# Tuning a nanobody against a DUF2187 protein

The nanobody covers a patch of beta strands and adjoining loops on a DUF2187 domain-containing protein from the Bacillus cereus group. This surface mixes hydrophobic side chains with polar groups, acidic residues and exposed backbone. All structures and binding effects here are predicted rather than measured, and could be mistaken.

Target: MDHNTKVKLGDYVQFLYRKNSNLQLTGFVVNILQNTIVVDITEMVDIEVDDVRQVVKHGYYNKVVPTQIKNNAS

Starting nanobody: QVQLVESGGGLVQAGGSLRLSCAASRRTFNRLTIAWFRQAPGKEREFVAKINVFLGQTTYGDSVKGRFTISRDNAEYLVYLQMDSLKPEDTAVYYCAAVRAVYLDNSEENFDYWGQGTQVTVSS

Computed backbone of the complex, before any changes:
């Protein structure tokens, strides 16, 4: 079976908050399960959320790479 | 608690270029989404562009895509709006705005902190 999105522990991912799909959350992967990942958003959350550990289904997140210099739109 | 200071506004001929700067508070810079809005006389405030500072991801309003570029300088805690191919329709007061979240919706209500604005005038 193909690895969904090719994430590994410690990778940063971006995904929509389940309780408010207008919010994008960012965090790092702390666990990878058969159908989901667990993402820790503690560093980036500045709003009230139900849990700093978020469970996200495969296919519902994108791997992102924080970089310091981006002069072009991504 | 977040302070935003715009600079770089002025008068420019159509077809010209101008770069706006937004200086933001150093302590919170990495956690901000910083956006530019503009308001022309008699019109509602319009989303121009935003950048997620941590990730460098950018979003543009349809009227400015391909002409404007938002970017960041993390070392100086600055966000720039490079405006190229300026048109008289770009004449407006440009505001820097910020929020400590990432909303998909670009409504001005989602931004908590606002600068004072800088005038950009594009002559024919």
């Amino acid at each position: 079976m193909d690895h969904n999105t090719k994430v590994k522990l410690g990778d940063y991912v971006q995904f929509l908050y389940r309780k408010n799909s207008n919010l994008q959350l960012t965090g790092f992967v702390v666990n990878i399960l058969q159908n989901t990942i667990v993402v820790d958003i503690t560093e980036m959350v500045d709003i009230e959320v139900d849990d700093v550990r978020q469970v996200v289904k495969h296919g519902y997140y994108n791997k992102v790479v924080p970089t310091q210099i981006k002069n072009n739109a991504s | 608690q977040v302070q935003l200071v715009e600079s770089g506004g002025g008068l420019v001929q159509a077809g010209g270029s101008l770069r706006l700067s937004c200086a933001a508070s150093r302590r919170t810079f990495n956690r901000l989404t910083i956006a530019w809005f503009r308001q022309a006389p008699g019109k509602e405030r319009e989303f121009v562009a935003k950048i997620n500072v941590f990730l460098g991801q950018t979003t543009y309003g349809d009227s400015v895509k391909g002409r404007f570029t938002i970017s960041r300088d993390n070392a100086e805690y600055l966000v720039y709006l490079q405006m190229d191919s300026l048109k008289p329709e770009d004449t407006a007061v440009y505001y820097c705005a910020a929020v400590r979240a990432v909303y998909l919706d670009n409504s001005e209500e989602n931004f908590d902190y606002w600068g004072q604005g800088t005038q950009v005038t594009v002559s024919s």

Numbering is sequential along each chain, with no antibody scheme. Initially, the binder's CDR2 loop lies around target Tyr12 and Pro66, CDR3 runs along target Asn22 to Gln24, and CDR1 reaches the backbone of target Val45. Each step mutates the baseline, meaning the best design so far.

## CDR2 and the middle of CDR3

Step 1. Predicted affinity after p.Phe54Trp + p.Val102Pro stands below that of the baseline. Binder Phe54 rests against target Tyr12, Met44 and Pro66, while binder Val102 pairs backbones with target Gln24. The variant has no reliable bound structure. Proline lacks an amide hydrogen and may disrupt that pairing, though this step cannot separate the mutations.

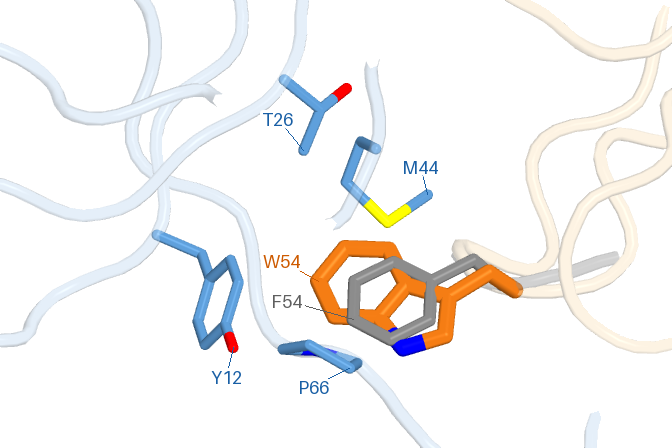
The p.Phe54Trp site overlaid on the baseline pose near target Tyr12, Met44 and Pro66, with the old side chain gray, the new one orange and target residues blue. Only one of the repeated predictions is pictured each time, with dashes for its possible hydrogen bonds; a bond that most other predictions lack is treated as absent in the text.

Step 2. The change is p.Leu55Gly + p.Tyr103Leu + p.Asp105Gly, and the modelled hold on the target is looser. In the baseline, binder Leu55 covers target Val64 and Pro66, Tyr103 meets target Leu23, and the Asp105 backbone hydrogen-bonds to target Asn22. The new contacts are uncertain, but lost packing and more flexible loops are plausible costs.

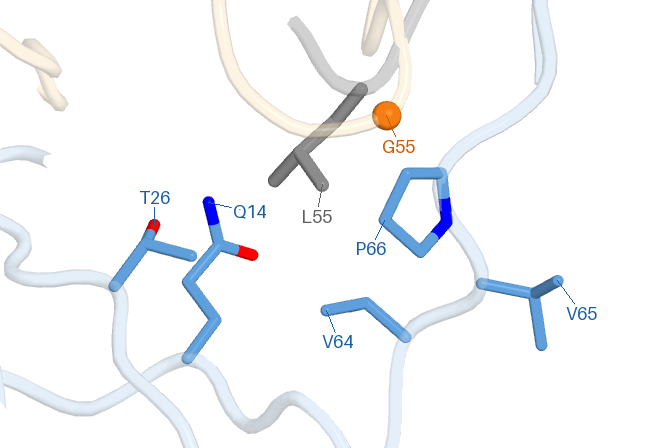
The p.Leu55Gly site overlaid on the baseline pose near target Val64 and Pro66.

Step 3. On its own, p.Asp105Gly in the binder is predicted to weaken binding. No dependable pose emerges. Glycine could in principle keep the backbone bond to target Asn22, so aspartate may help by holding the loop in shape.

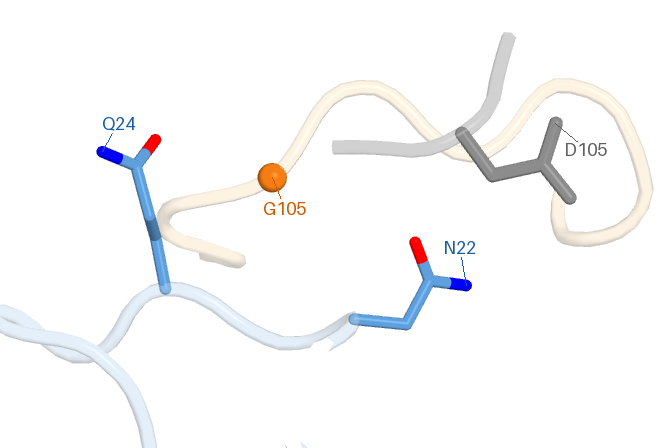
The p.Asp105Gly site overlaid on the baseline pose near target Asn22 and Gln24.

Step 4. The computed effect of p.Phe54Trp, judged against the baseline, is an improvement. Tryptophan keeps target Tyr12 and Pro66, exchanges Met44 for Thr26 and Glu43, and gains backbone hydrogen bonds to target Thr67. The larger ring seems to span this patch better while settling the backbone. The mutation is carried forward, and it points to proline as the liability in step 1.

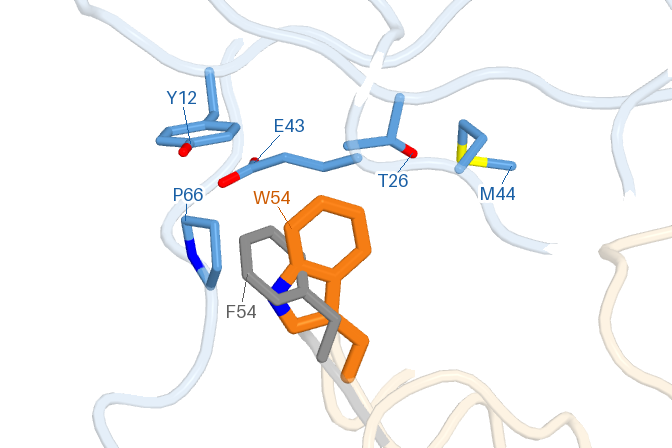
The p.Phe54Trp site among target Tyr12, Thr26, Glu43, Met44 and Pro66.

## CDR1 alongside the other loops

Step 5. With p.Arg31Tyr + p.Leu104Ile + p.Asn110Asp, expected affinity is much worse. In the baseline, binder Arg31 bonds to the backbone of target Glu43, and Asn110 grazes target Asn22. Binder Leu104 nestles against target Leu16 and Gln24 while its backbone bonds to target Asn22. The variant cannot be placed confidently. Isoleucine branches close to the backbone and might disturb those bonds, but any of the three mutations could contribute.

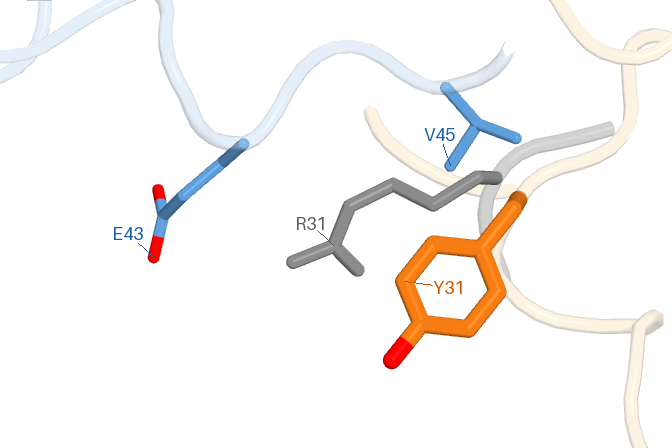
The p.Arg31Tyr site overlaid on the baseline pose near target Glu43 and Val45.

Step 6. Following p.Arg27Gln + p.Val102Tyr + p.Leu104Ser, predicted affinity decreases sharply from the baseline. Binder Arg27 only brushes target Ser74, so suspicion falls on CDR3. Serine would give up leucine's hydrophobic contact with target Leu16, and tyrosine might crowd target Gln24. There is no trustworthy pose to confirm either idea.

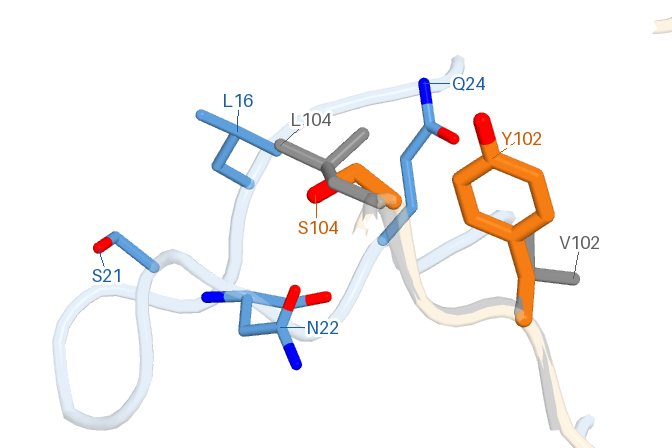
The p.Val102Tyr + p.Leu104Ser sites overlaid on the baseline pose near target Leu16, Asn22 and Gln24.

Step 7. Computed affinity after p.Arg27Lys + p.Trp54Phe + p.Leu55Pro stands far below the baseline's, with the binding geometry unresolved. This undoes step 4 and replaces binder Leu55, which leans on target Thr26 and Pro66. Proline may compound the loss of tryptophan by distorting CDR2.

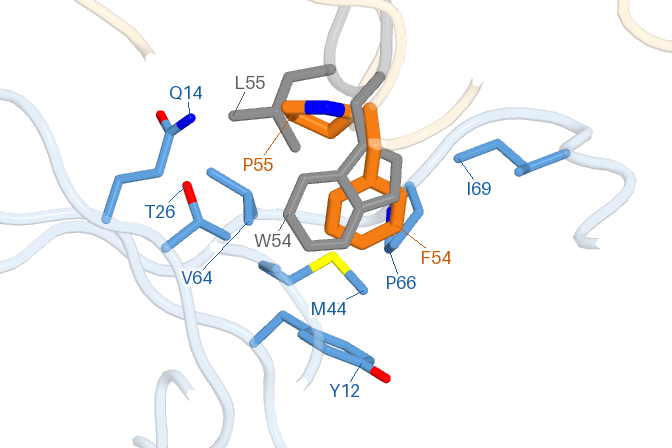
The p.Trp54Phe + p.Leu55Pro sites near target Tyr12, Thr26, Val64 and Pro66.

## CDR3 from target Asp46 to Gln24

Step 8. The change is p.Arg100Trp, and the modelled hold is about as tight as before. Both side chains lie against target Val45 and Asp46, but only arginine forms a salt bridge with the latter. That bridge may be worth little, or the ring's packing may compensate. The baseline keeps arginine.

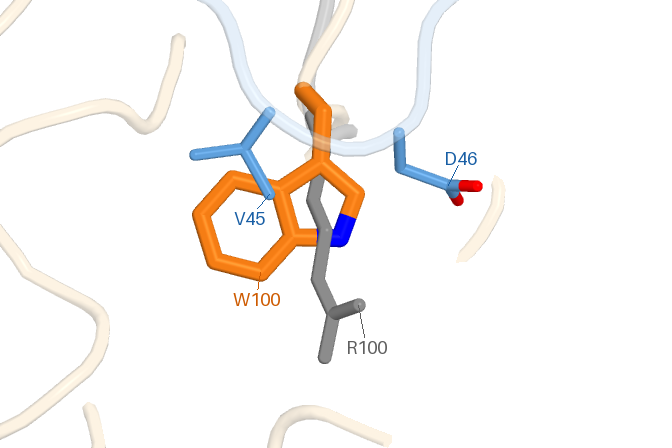
The p.Arg100Trp site beside target Val45 and Asp46.

Step 9. Together, p.Arg27His + p.Leu104Phe + p.Asn110Gln are predicted to weaken binding greatly. No clear pose results. Binder residues 27 and 110 make only glancing contacts in the baseline, so the likeliest explanation is that a rigid ring fits poorly where leucine meets target Leu16 and Gln24.

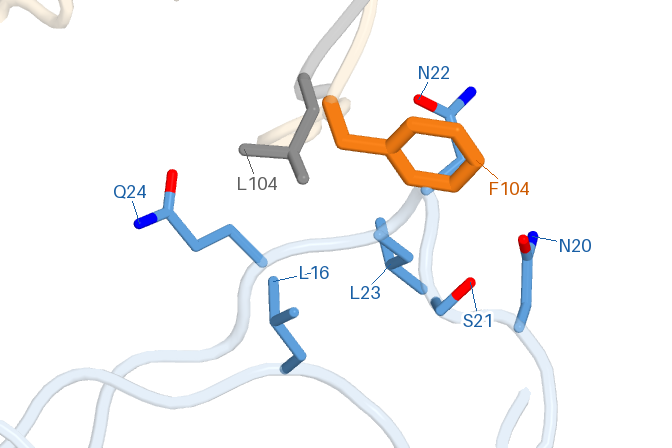
The p.Leu104Phe site overlaid on the baseline pose near target Leu16, Asn22 and Gln24.

Step 10. The expected effect of p.Val102Gln on binding is an improvement over the baseline. Glutamine preserves the backbone pairing and packing with target Gln24, adds hydrogen bonds to target Gln14 and Thr26, and reaches target Met44. Its amide appears to suit polar neighbours that valine's side chain cannot bond to. It joins the baseline.

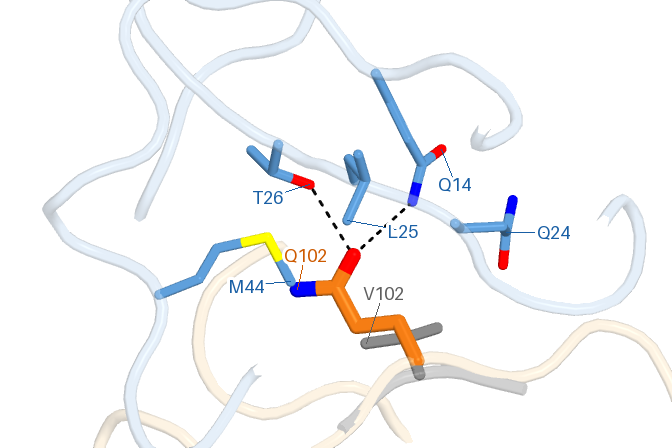
The p.Val102Gln site among target Gln14, Gln24, Thr26 and Met44.

## The rim and its neighbours

Step 11. With p.Asn30Gly + p.Asn110Met, predicted affinity improves. Binder residue 30 goes from packing against target Ile69 to skimming it, and residue 110 remains in faint contact with target Asn22. Binder Asp105 also loses a hydrogen bond to that asparagine. These contacts do not explain the gain, and neither mutation is isolated. Both are kept.

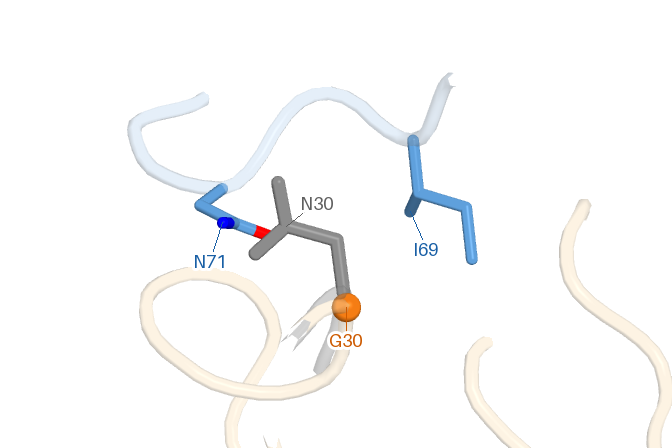
The p.Asn30Gly site near target Ile69 and Asn71.

Step 12. Following p.Glu109Ser, computed affinity is roughly maintained. Neither side chain makes lasting contact with the target, which probably explains why removing the charge matters little. The baseline stays as it is.

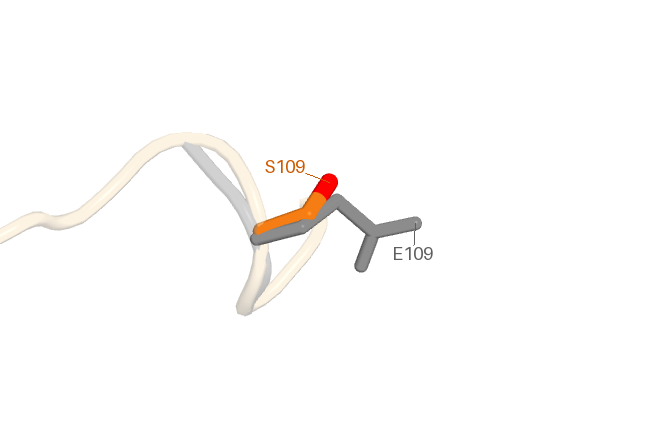
The p.Glu109Ser site, with no target residue close enough to draw.

Step 13. Expected affinity after p.Arg26Tyr + p.Val53Ile + p.Leu104Pro stands far below the baseline's. Beforehand, binder Arg26 just reaches target Ala73, and Val53 grazes target Thr67 and Ile69. The variant's pose is uncertain, but proline at binder position 104 could spoil both the backbone bonding to target Asn22 and the packing against target Leu16.

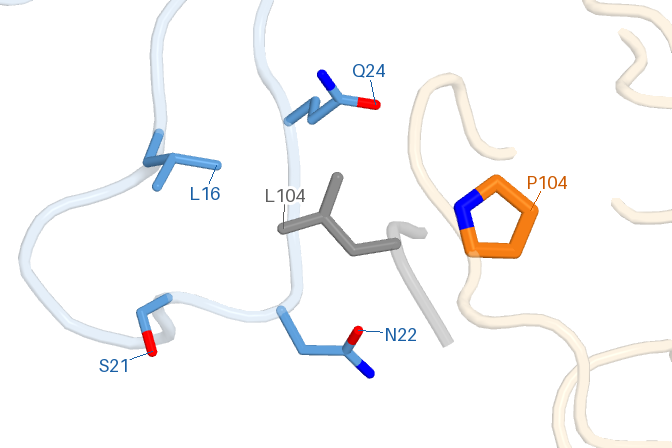
The p.Leu104Pro site overlaid on the baseline pose near target Leu16, Asn22 and Gln24.

Step 14. The change is p.Ala101Gly, and the modelled hold is looser. A light contact with target Leu23 gives way to light contacts with target Met44 and Ile47. Next door, binder Gln102 gains a hydrogen bond to target Gln24 but loses its bond to target Thr26 and its packing against target Met44. Removing a methyl group seems to unsettle the neighbouring residue.

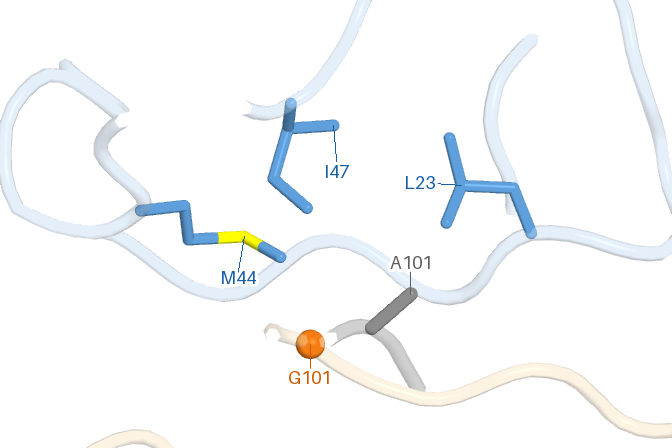
The p.Ala101Gly site near target Leu23, Met44 and Ile47.

Step 15. Combined, p.Trp54Asn + p.Arg100Lys + p.Ala101Met are predicted to weaken binding severely. No convincing complex emerges. Small, polar asparagine is unlikely to replace tryptophan's broad contact with target Tyr12 and Pro66. Lysine keeps the charge facing target Asp46, while methionine might crowd CDR3, so the blame cannot be assigned firmly.

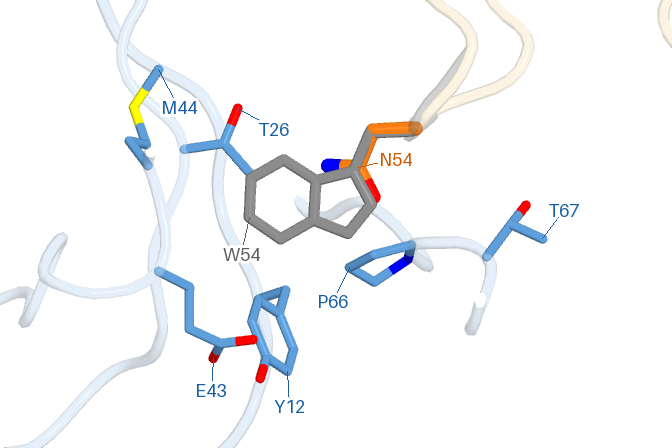
The p.Trp54Asn site overlaid on the baseline pose near target Tyr12, Pro66 and Thr67.

Step 16. The computed effect of p.Thr28Ser, judged against the baseline, is about neutral. Neither small hydroxyl-bearing residue engages the target steadily from this CDR1 position, and the baseline is unchanged.

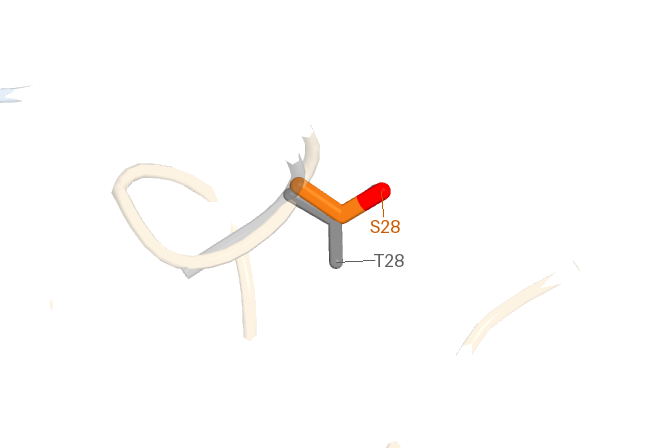
The p.Thr28Ser site, with no target residue within drawing range.

## Around target Gln14 and Leu23

Step 17. With p.Thr28Ser + p.Asn52Tyr + p.Ala101Gly, predicted affinity improves, and all three are carried forward. Binder Ser28 still has no steady contact, while residue 52 trades a slight touch on target Gln14 for slight touches on target Thr26 and Met44. Binder Gly101 shifts contacts as in step 14, Gln102 again loses target Thr26 and Met44, and Arg100 stops packing against target Asp46.

On the same baseline, serine alone is neutral and glycine alone is unfavorable, so tyrosine probably makes the difference, perhaps by covering surface that binder Gln102 vacates. It is never tested alone, however, and such light contacts explain little.

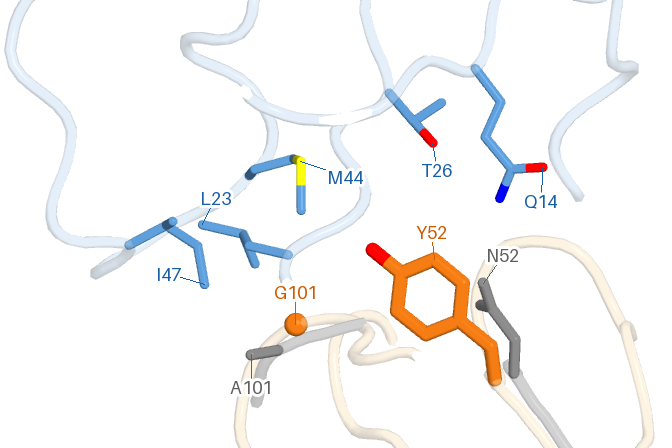
The p.Asn52Tyr + p.Ala101Gly sites near target Gln14, Leu23, Thr26, Met44 and Ile47.

Step 18. Following p.Gln102Ile + p.Tyr103Gly, expected affinity decreases steeply from the baseline. Isoleucine cannot reproduce glutamine's hydrogen bond to target Gln14, and glycine removes the ring lying against target Asn22 and Leu23. Either loss could matter, and no reliable pose is available to distinguish them.

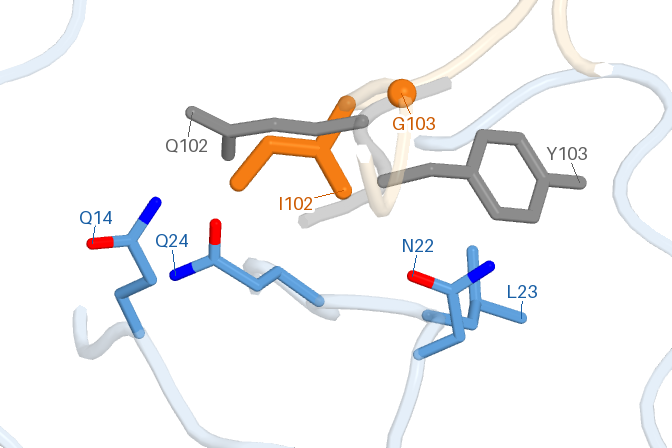
The p.Gln102Ile + p.Tyr103Gly sites overlaid on the baseline pose near target Gln14, Asn22, Leu23 and Gln24.

## The interface as a whole

The best design comes from step 17 and carries p.Thr28Ser + p.Asn30Gly + p.Asn52Tyr + p.Phe54Trp + p.Ala101Gly + p.Val102Gln + p.Asn110Met. It is predicted to bind far better than the starting nanobody, with a confidently modelled interface.

Final nanobody: QVQLVESGGGLVQAGGSLRLSCAASRRSFGRLTIAWFRQAPGKEREFVAKIYVWLGQTTYGDSVKGRFTISRDNAEYLVYLQMDSLKPEDTAVYYCAAVRGQYLDNSEEMFDYWGQGTQVTVSS

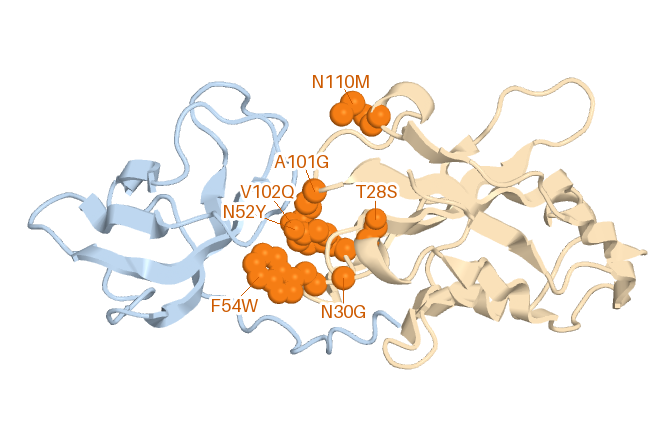
The final complex, with the target pale blue, the binder pale orange and side chains that differ from the start as orange spheres.

The predictions favor two anchors. In CDR2, they favor a large aromatic, Trp54, against target Tyr12 and Pro66, with hydrophobic Leu55 beside it. In CDR3, they favor backbone pairing with target Asn22 and Gln24. There, binder Gln102 offers an amide to target Gln14, Tyr103 covers target Leu23, Leu104 fits against target Leu16, and Asp105 is preferred to glycine.

Around these anchors, binder Arg31 forms a salt bridge with target Glu43, Gln57 bonds to target Gln14, and framework Arg72 and Asn74 meet target Thr67 and Ile69. Binder positions 28, 100 and 109 tolerate the single substitutions tried, while Gly30, Tyr52 and Met110 are supported only within their combinations.

The predictions argue against proline in either anchor, glycine in place of their contact residues, and a smaller side chain at binder position 54. They also suggest keeping binder Leu104: every variant replacing it fares far worse, although each carries other mutations too.